# Substitutions in a nanobody against ribosomal protein uS8

The target is small ribosomal subunit protein uS8 from Blochmanniella pennsylvanica: MSMQDSIADMLTTIRNGQISKKEKVCTPSSAMKVAIVHVLVEEGFIQKYNIKDSIKPTLEVFLKYYQKRKPVIDIIKRISRPGLRIYKKRKELPQVMSGMGIIIISTSKGVITDNRARQLNVGGEIICYVS

The starting binder is a 118-residue nanobody (VHH): EVQLVESGGGLVQPGRSLTLSCAASGFTVSDYRMGWYRQAPGKQRELVAAIIVVVIAFADSVKGRFTISRDNAKNSIYLQMNSLRPEDTALYYCAANEDSSPDDFEYWGQGTQVTVSS

Predicted starting complex, target first:
Amino acid sequence: MSMQDSIADMLTTIRNGQISKKEKVCTPSSAMKVAIVHVLVEEGFIQKYNIKDSIKPTLEVFLKYYQKRKPVIDIIKRISRPGLRIYKKRKELPQVMSGMGIIIISTSKGVITDNRARQLNVGGEIICYVS
Amino acid sequence: EVQLVESGGGLVQPGRSLTLSCAASGFTVSDYRMGWYRQAPGKQRELVAAIIVVVIAFADSVKGRFTISRDNAKNSIYLQMNSLRPEDTALYYCAANEDSSPDDFEYWGQGTQVTVSS
Repeated sequence: MSMQDSIADMLTTIRNGQISKKEKVCTPSSAMKVAIVHVLVEEGFIQKYNIKDSIKPTLEVFLKYYQKRKPVIDIIKRISRPGLRIYKKRKELPQVMSGMGIIIISTSKGVITDNRARQLNVGGEIICYVS
Repeated sequence: EVQLVESGGGLVQPGRSLTLSCAASGFTVSDYRMGWYRQAPGKQRELVAAIIVVVIAFADSVKGRFTISRDNAKNSIYLQMNSLRPEDTALYYCAANEDSSPDDFEYWGQGTQVTVSS
């Protein structure tokens, strides 16, 4: 059985879109993808997103650049994958240096940053690293 | 060209320690997903430890006994194996994958044999 990872596909689509200097990229919409992109907007990595409500809902992600040339996202990497799921308890959450980036975590309290997970005293599945 | 070269394997007594090294070339170890896998005779290859950006994961069977580290200056990763048991006997592989690849580890070393026997 092949292991498919639609979240990793979205992150790659975002990364490639920034390399090509695109205004927006599109990916099939899902609740998890929307939740991740919402965090990216709140954290200032992405400008905005839209969901086109159709037979096959599409998630439009509007990419963000400094001075319309340099991508705001420097690194965006998938951590937990279907072939290797990675869960961490609150006290085991990786410590990211201030200003270096964020970790997006799927928790019982929603899809949130590592800082928010510490505030809420929860752990979860380590979805991705963004800086 | 991506290459992974393992070293440090050998024959050791139960309860002893051993350090495996994996020297990488053709890429920077901090940019890739890196890990150690092992395969005992007649068994499937299994994950031992992985280091992915800032996240480290271990198989349950080795937690507390093994550690994994990365040395960017030597472009290498290491597996420190303490309190070795006969069931740790296996061919140990270094593995790597570019983050842009969504699937299994793509690059593998030739492996280094670890034998734990009295």

The site on uS8 combines hydrophobic residues (I79, L84, I86, P94, V96, I103, I126, Y129) with basic ones (R15, K77, R78, R81, R85, K88), and takes in part of the N-terminus. Numbering is sequential along each chain and follows no antibody scheme. All structures and binding effects here are computed predictions, not measurements.

Each design is made from the best one so far, the baseline, and compared with it. Substitutions carry forward only when a design becomes the new baseline.

## I56P+S100T+S101G+P102S

I56P+S100T+S101G+P102S is a probable impairment of predicted binding. In the baseline, CDR2 residue I56 hydrogen-bonds through its backbone to target K88, and CDR3 residues S101 and P102 do likewise to target R81, while S100 grazes target R15. The variant cannot be placed reliably. Shuffling proline and glycine could reshape both loops, but no single substitution can be blamed.

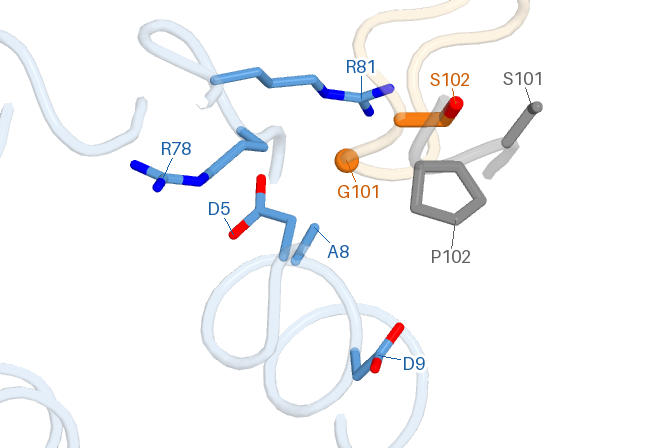
P102S and S101G, laid onto the earlier pose near target D5, D9 and R81, with old side chains gray, new ones orange and target residues blue. These views use one predicted model apiece and draw its polar contacts as dashes; the discussion ignores those that don't recur across predictions.

## A57K+S101A

Swapping in A57K+S101A is expected to leave a weaker binder. Beforehand, A57 rests against target I86 and the S101 backbone bonds to target R81. Afterward there is no dependable binding mode, so the contacts cannot say which change matters.

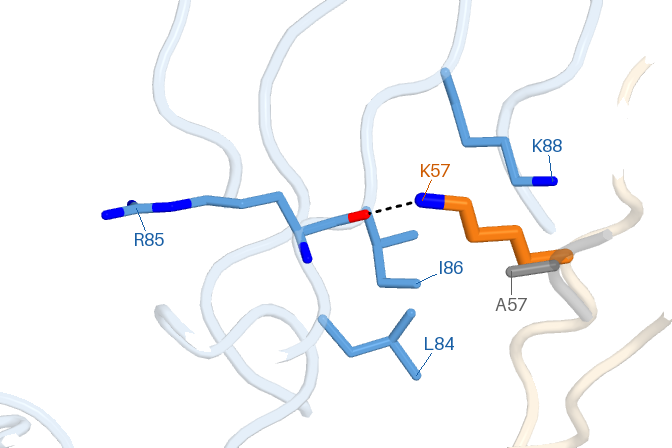
A57K beside target L84, R85, I86 and K88.

## V55E+D99Y

Should V55E+D99Y be adopted, the target is predicted to be held far more weakly. V55 normally sits against target I79 and I86, and D99 against target K77. The variant finds no convincing fit. Plausibly it pays twice, by putting a carboxylate among isoleucines and by removing one from a basic surface.

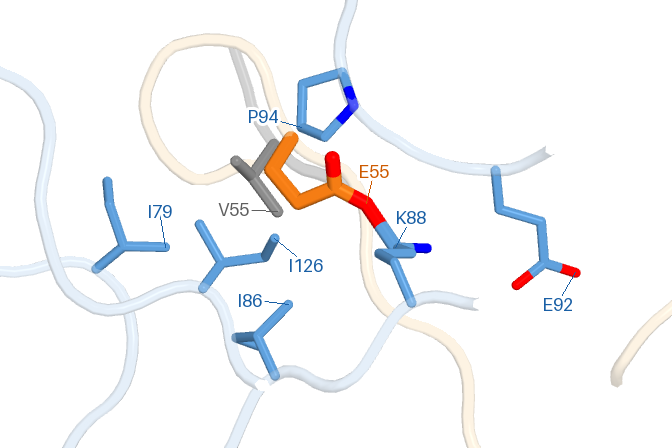
V55E among target I79, I86, P94 and I126.

## S30K+I56T

S30K+I56T is computed to be a better binder and becomes the baseline. In CDR1, S30 grazes target K77, whereas K30 has no persistent partner. T56 keeps the backbone bond to target K88 that I56 made. These contacts do not explain the gain, and neither substitution is tested alone.

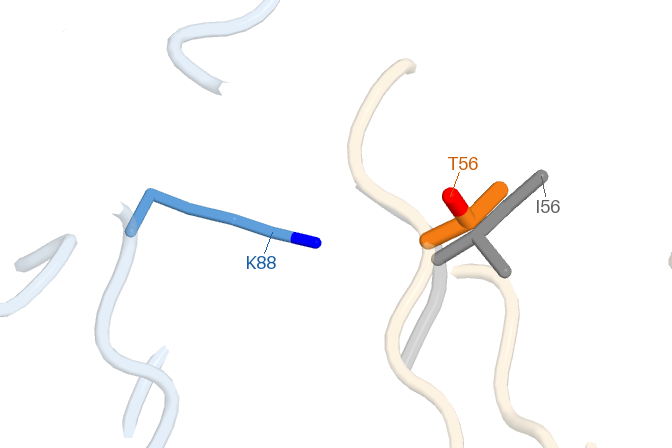
I56T next to target K88.

## I52L+S101W

Predicted binding after I52L+S101W is far worse than the baseline's. I52 lies against target I79 and the S101 backbone bonds to target R81, but the variant has no trustworthy placement. Leucine's different branching may spoil the fit, or tryptophan may crowd CDR3.

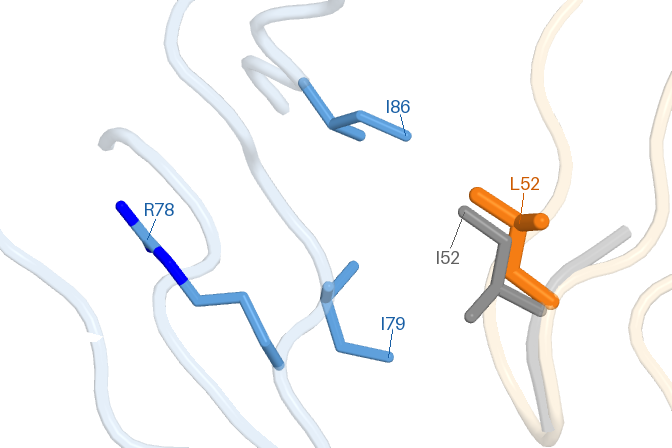
I52L near target R78, I79 and I86.

## T56D+D103N

T56D+D103N is a probable wash for modelled binding. D56 keeps the backbone bond to target K88 and adds a salt bridge to it. D103 brushes target M1, S2, M3 and R81, while N103 brushes only R81. Exposed salt bridges often barely repay the cost of shedding water, though the two substitutions could also offset each other.

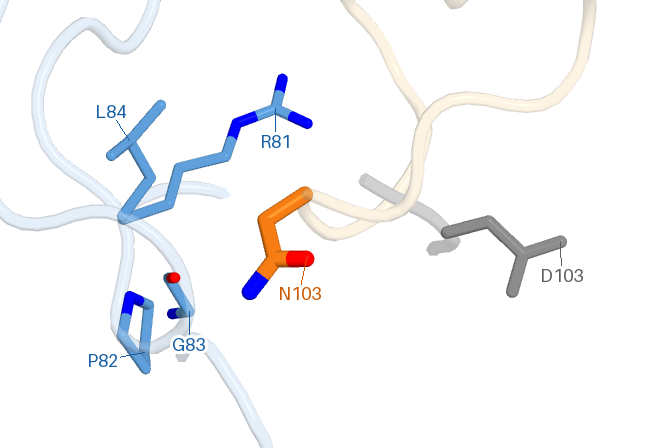
D103N near target R81, P82, G83 and L84, with the old binder laid onto the new pose.

## V53D+D99Q+P102K+D103T

Swapping in V53D+D99Q+P102K+D103T is predicted to leave a far weaker binder. In the baseline, V53 meets target K77 and Y129, and D99 meets target K77 while bonding through its backbone to target R81. P102 and D103 skim target M3 and R81. No reliable complex emerges. Charging a hydrophobic contact and making CDR3 more positive beside a basic surface are both plausible causes.

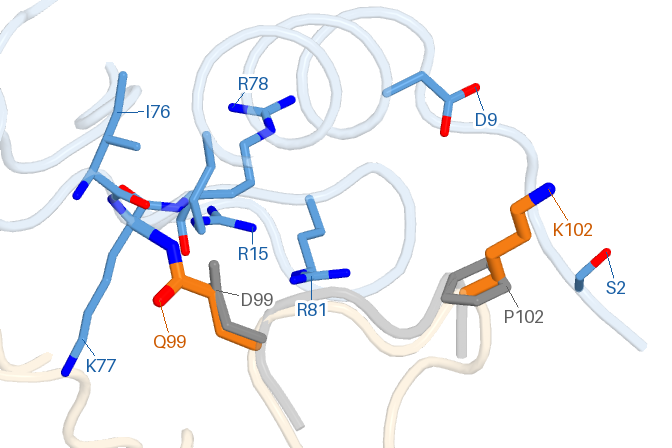
D99Q and P102K with target S2, R15, K77 and R81.

## S101A

With S101A, the target is expected to be held about as tightly, so the baseline stays. Alanine makes the same backbone bond to target R81 as serine, suggesting that the hydroxyl is dispensable. That points toward A57K, or the pairing, in the earlier A57K+S101A loss.

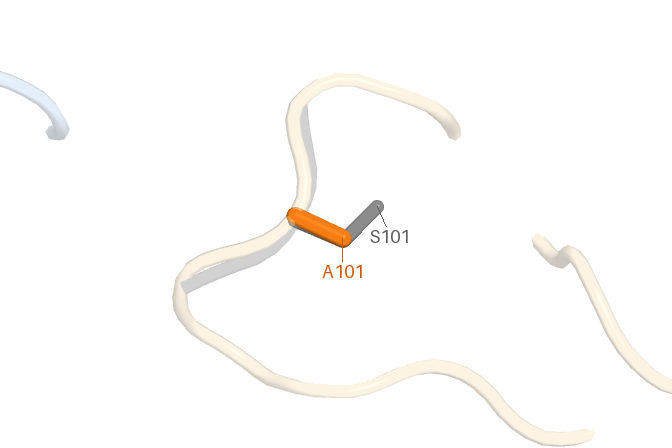
S101A, with no target residue close enough to draw.

## V54M

V54M comes out as a better binder in the prediction and becomes the baseline. Valine reaches only target Y129, whereas methionine also reaches target P94, V96 and I103. This substitution stands alone, so it earns the credit. The likely reason is that a longer, flexible nonpolar side chain covers more of the hydrophobic patch.

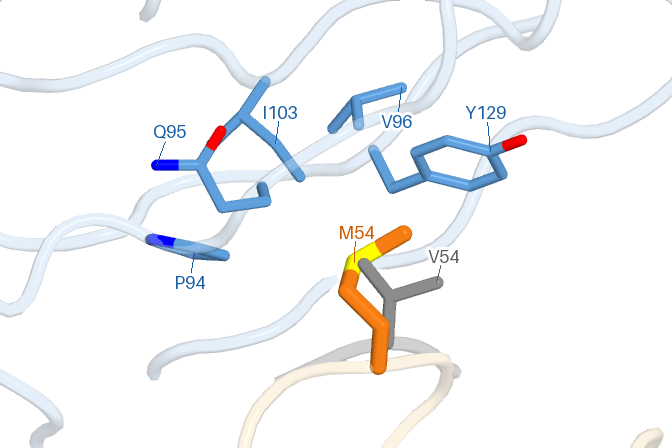
V54M with target P94, V96, I103 and Y129.

## S101A on the M54 background

Computed binding after S101A is on par with the baseline's, and serine stays. The backbone bond to target R81 persists. Elsewhere, binder D103 gains contact with target S2, and binder D31 loses its backbone bond to target K77, with no evident net effect.

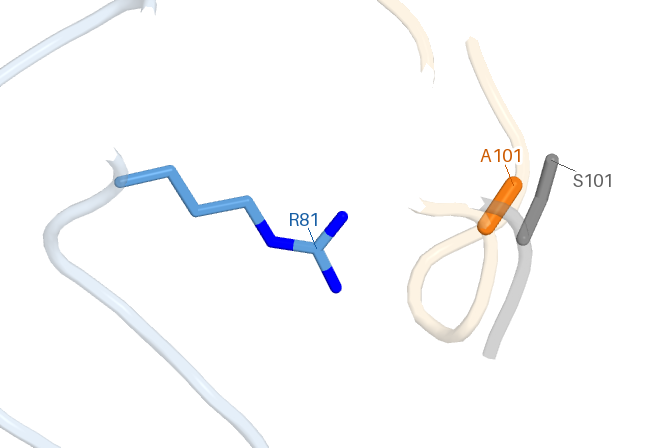
S101A beside target R81.

## T56W

T56W is a probable large impairment of predicted binding. The backbone bond to target K88 survives, binder I52 gains contact with target L84 and I86, and binder D99 gains a salt bridge to target K77. However, binder D31 and R33 lose hydrogen bonds to target K77 and R78 respectively, and M54 loses target I103. The bulky ring seems to shift the interface into a poorer arrangement.

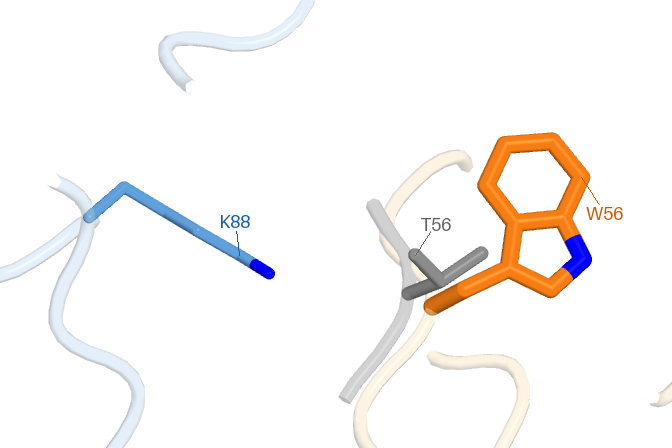
T56W next to target K88.

## T56P

Swapping in T56P is expected to leave a far weaker binder, and no credible complex forms. Isoleucine, threonine, aspartate and tryptophan all maintain the backbone bond to target K88. Proline lacks an amide hydrogen and restricts the backbone, so it may be unable to support that pairing.

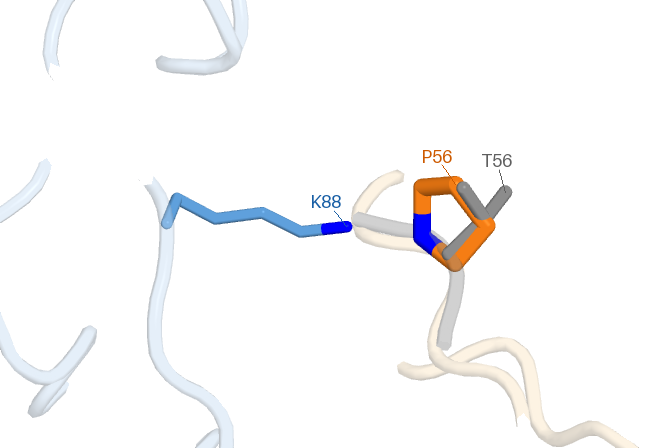
T56P next to target K88.

## T28A+N97G+S101A+P102S

With T28A+N97G+S101A+P102S, the target is predicted to be held more tightly, and all four enter the baseline. Position 28 has no lasting contact either way, and G97 gives up a glancing one with target R81. A101 retains its backbone bond to that arginine. P102 leans on target S2, whereas S102 only skims target Q4 and R81. The contacts offer no clear explanation, though a more flexible CDR3 may settle better.

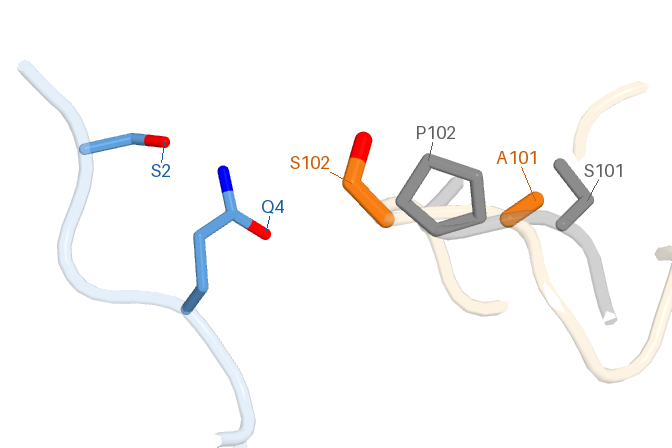
S101A and P102S near target S2 and Q4.

## D104W

D104W is modelled as a far worse binder. Aspartate only grazes target R81, G83 and L84, while tryptophan presses against all three plus target I86. Binder S102 gains a hydrogen bond to target S2, but binder D99 loses contact with target K77. The added surface may come at the price of displacing CDR3 or losing a useful negative charge.

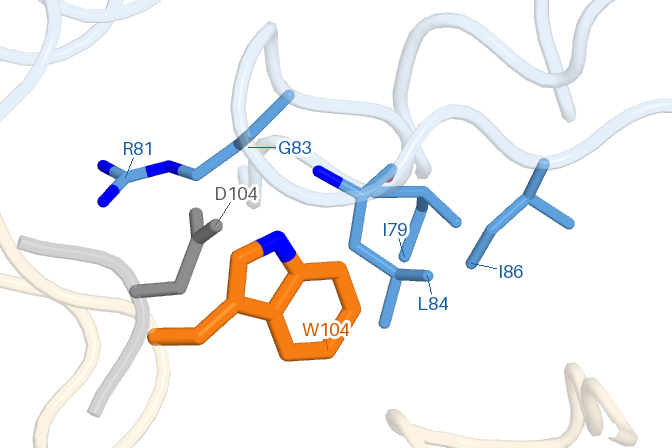
D104W with target R81, G83, L84 and I86.

## A28T+V55I

Predicted binding after A28T+V55I matches that of the baseline, which stays. Position 28 still has no stable partner. I55 keeps target I79 and P94 but trades target I86 for I126. Meanwhile M54 loses target I103, and binder D103 gains a backbone bond with target M3. The patch appears to tolerate a slightly larger aliphatic residue without rewarding it.

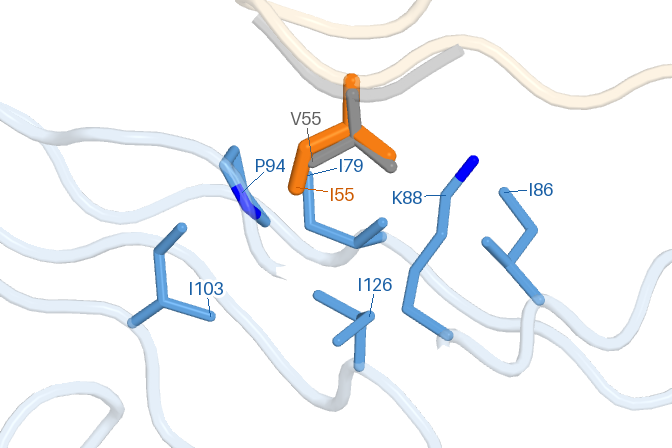
V55I among target I79, I86, P94 and I126.

## A57K+D104E

A57K+D104E is a probable improvement in computed binding and becomes the baseline. K57 keeps the contact with target I86, adds target L84 and hydrogen-bonds to the backbone of target R85. Lysine can suit such a spot, with a nonpolar stem and a donor at its tip. E104 loses the light contacts of D104, and binder D103 gains a backbone bond with target M3.

A57K fared worse earlier alongside S101A, which is also present here. Any benefit therefore seems to depend on D104E or the other accumulated substitutions.

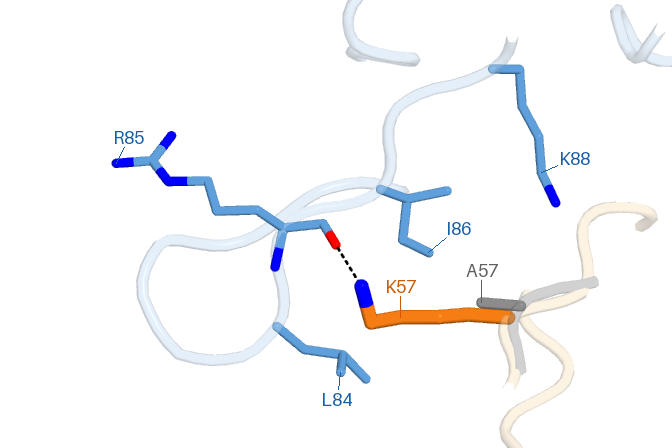
A57K beside target L84, R85, I86 and K88.

## D99W

Swapping in D99W is predicted to leave a far weaker binder. By now D99 forms salt bridges with target R15 and R81, lies against target K77 and hydrogen-bonds to the backbone of target R78. With tryptophan, the binder has no dependable placement. A large neutral ring probably cannot replace a small anion in this basic cluster.

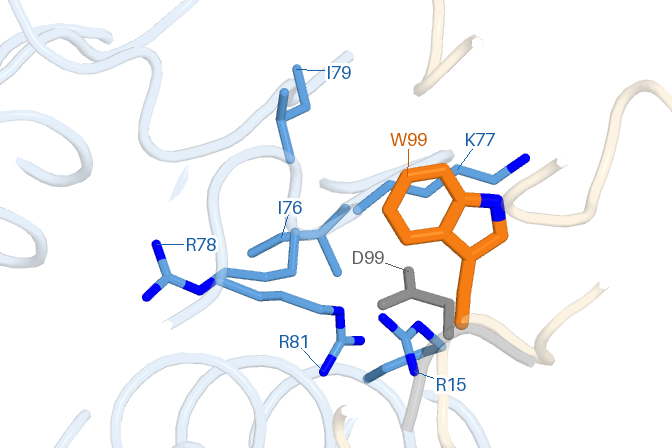
D99W laid onto the earlier pose, with target R15, K77, R78 and R81.

## V55W+S100Y

Should V55W+S100Y be adopted, the target is expected to be held far more weakly. V55 nestles among target I79, I86 and P94, and the S100 backbone bonds to target R81. The variant cannot be positioned with confidence. Overfilling the space at 55 is a reasonable guess, but tyrosine may also disturb CDR3.

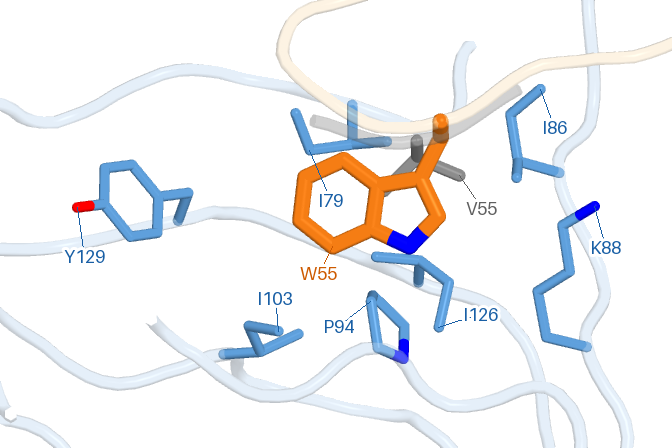
V55W among target I79, I86, P94 and Y129.

## The resulting design

The best design is the one produced by A57K+D104E. It carries T28A+S30K+V54M+I56T+A57K+N97G+S101A+P102S+D104E, has a confidently modelled interface and is predicted to bind far better than the start.

Its sequence is: EVQLVESGGGLVQPGRSLTLSCAASGFAVKDYRMGWYRQAPGKQRELVAAIIVMVTKFADSVKGRFTISRDNAKNSIYLQMNSLRPEDTALYYCAAGEDSASDEFEYWGQGTQVTVSS

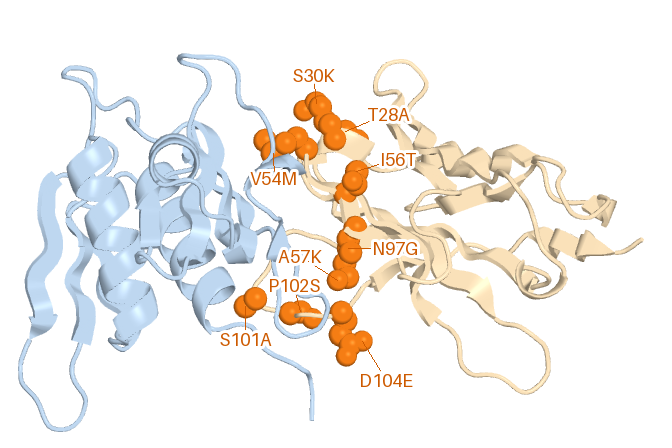
The final complex, with the target pale blue, the binder pale orange and side chains that differ from the start as orange spheres.

## What uS8 wants from a binder

The predictions favor a hydrophobic CDR2 stretch, I52, V53, M54 and V55, over target I79, I86, P94, I103 and Y129. Methionine at 54 is the one gain traced to a single substitution, and either valine or isoleucine fits at 55. Position 56 needs a backbone able to bond to target K88 and a modest side chain such as threonine. Lysine at 57 can reach the backbone of target R85, although its value depends on context.

In CDR3, they favor aspartate at 99, facing target R15 and R81. Small residues at 100 to 102 accompany backbone bonds to target R81 and D5, and D103 pairs its backbone with target M3. CDR1 adds a salt bridge from D31 to target K77.

They disfavor proline at 56 and tryptophan at 56, 99 or 104, each tested alone. Acids at 53 or 55, leucine at 52 and large aromatics at 55, 100 or 101 are also suspect, though they appear only in combinations. Extra contacts alone are a poor guide here, especially when the side chain making them disturbs existing ones.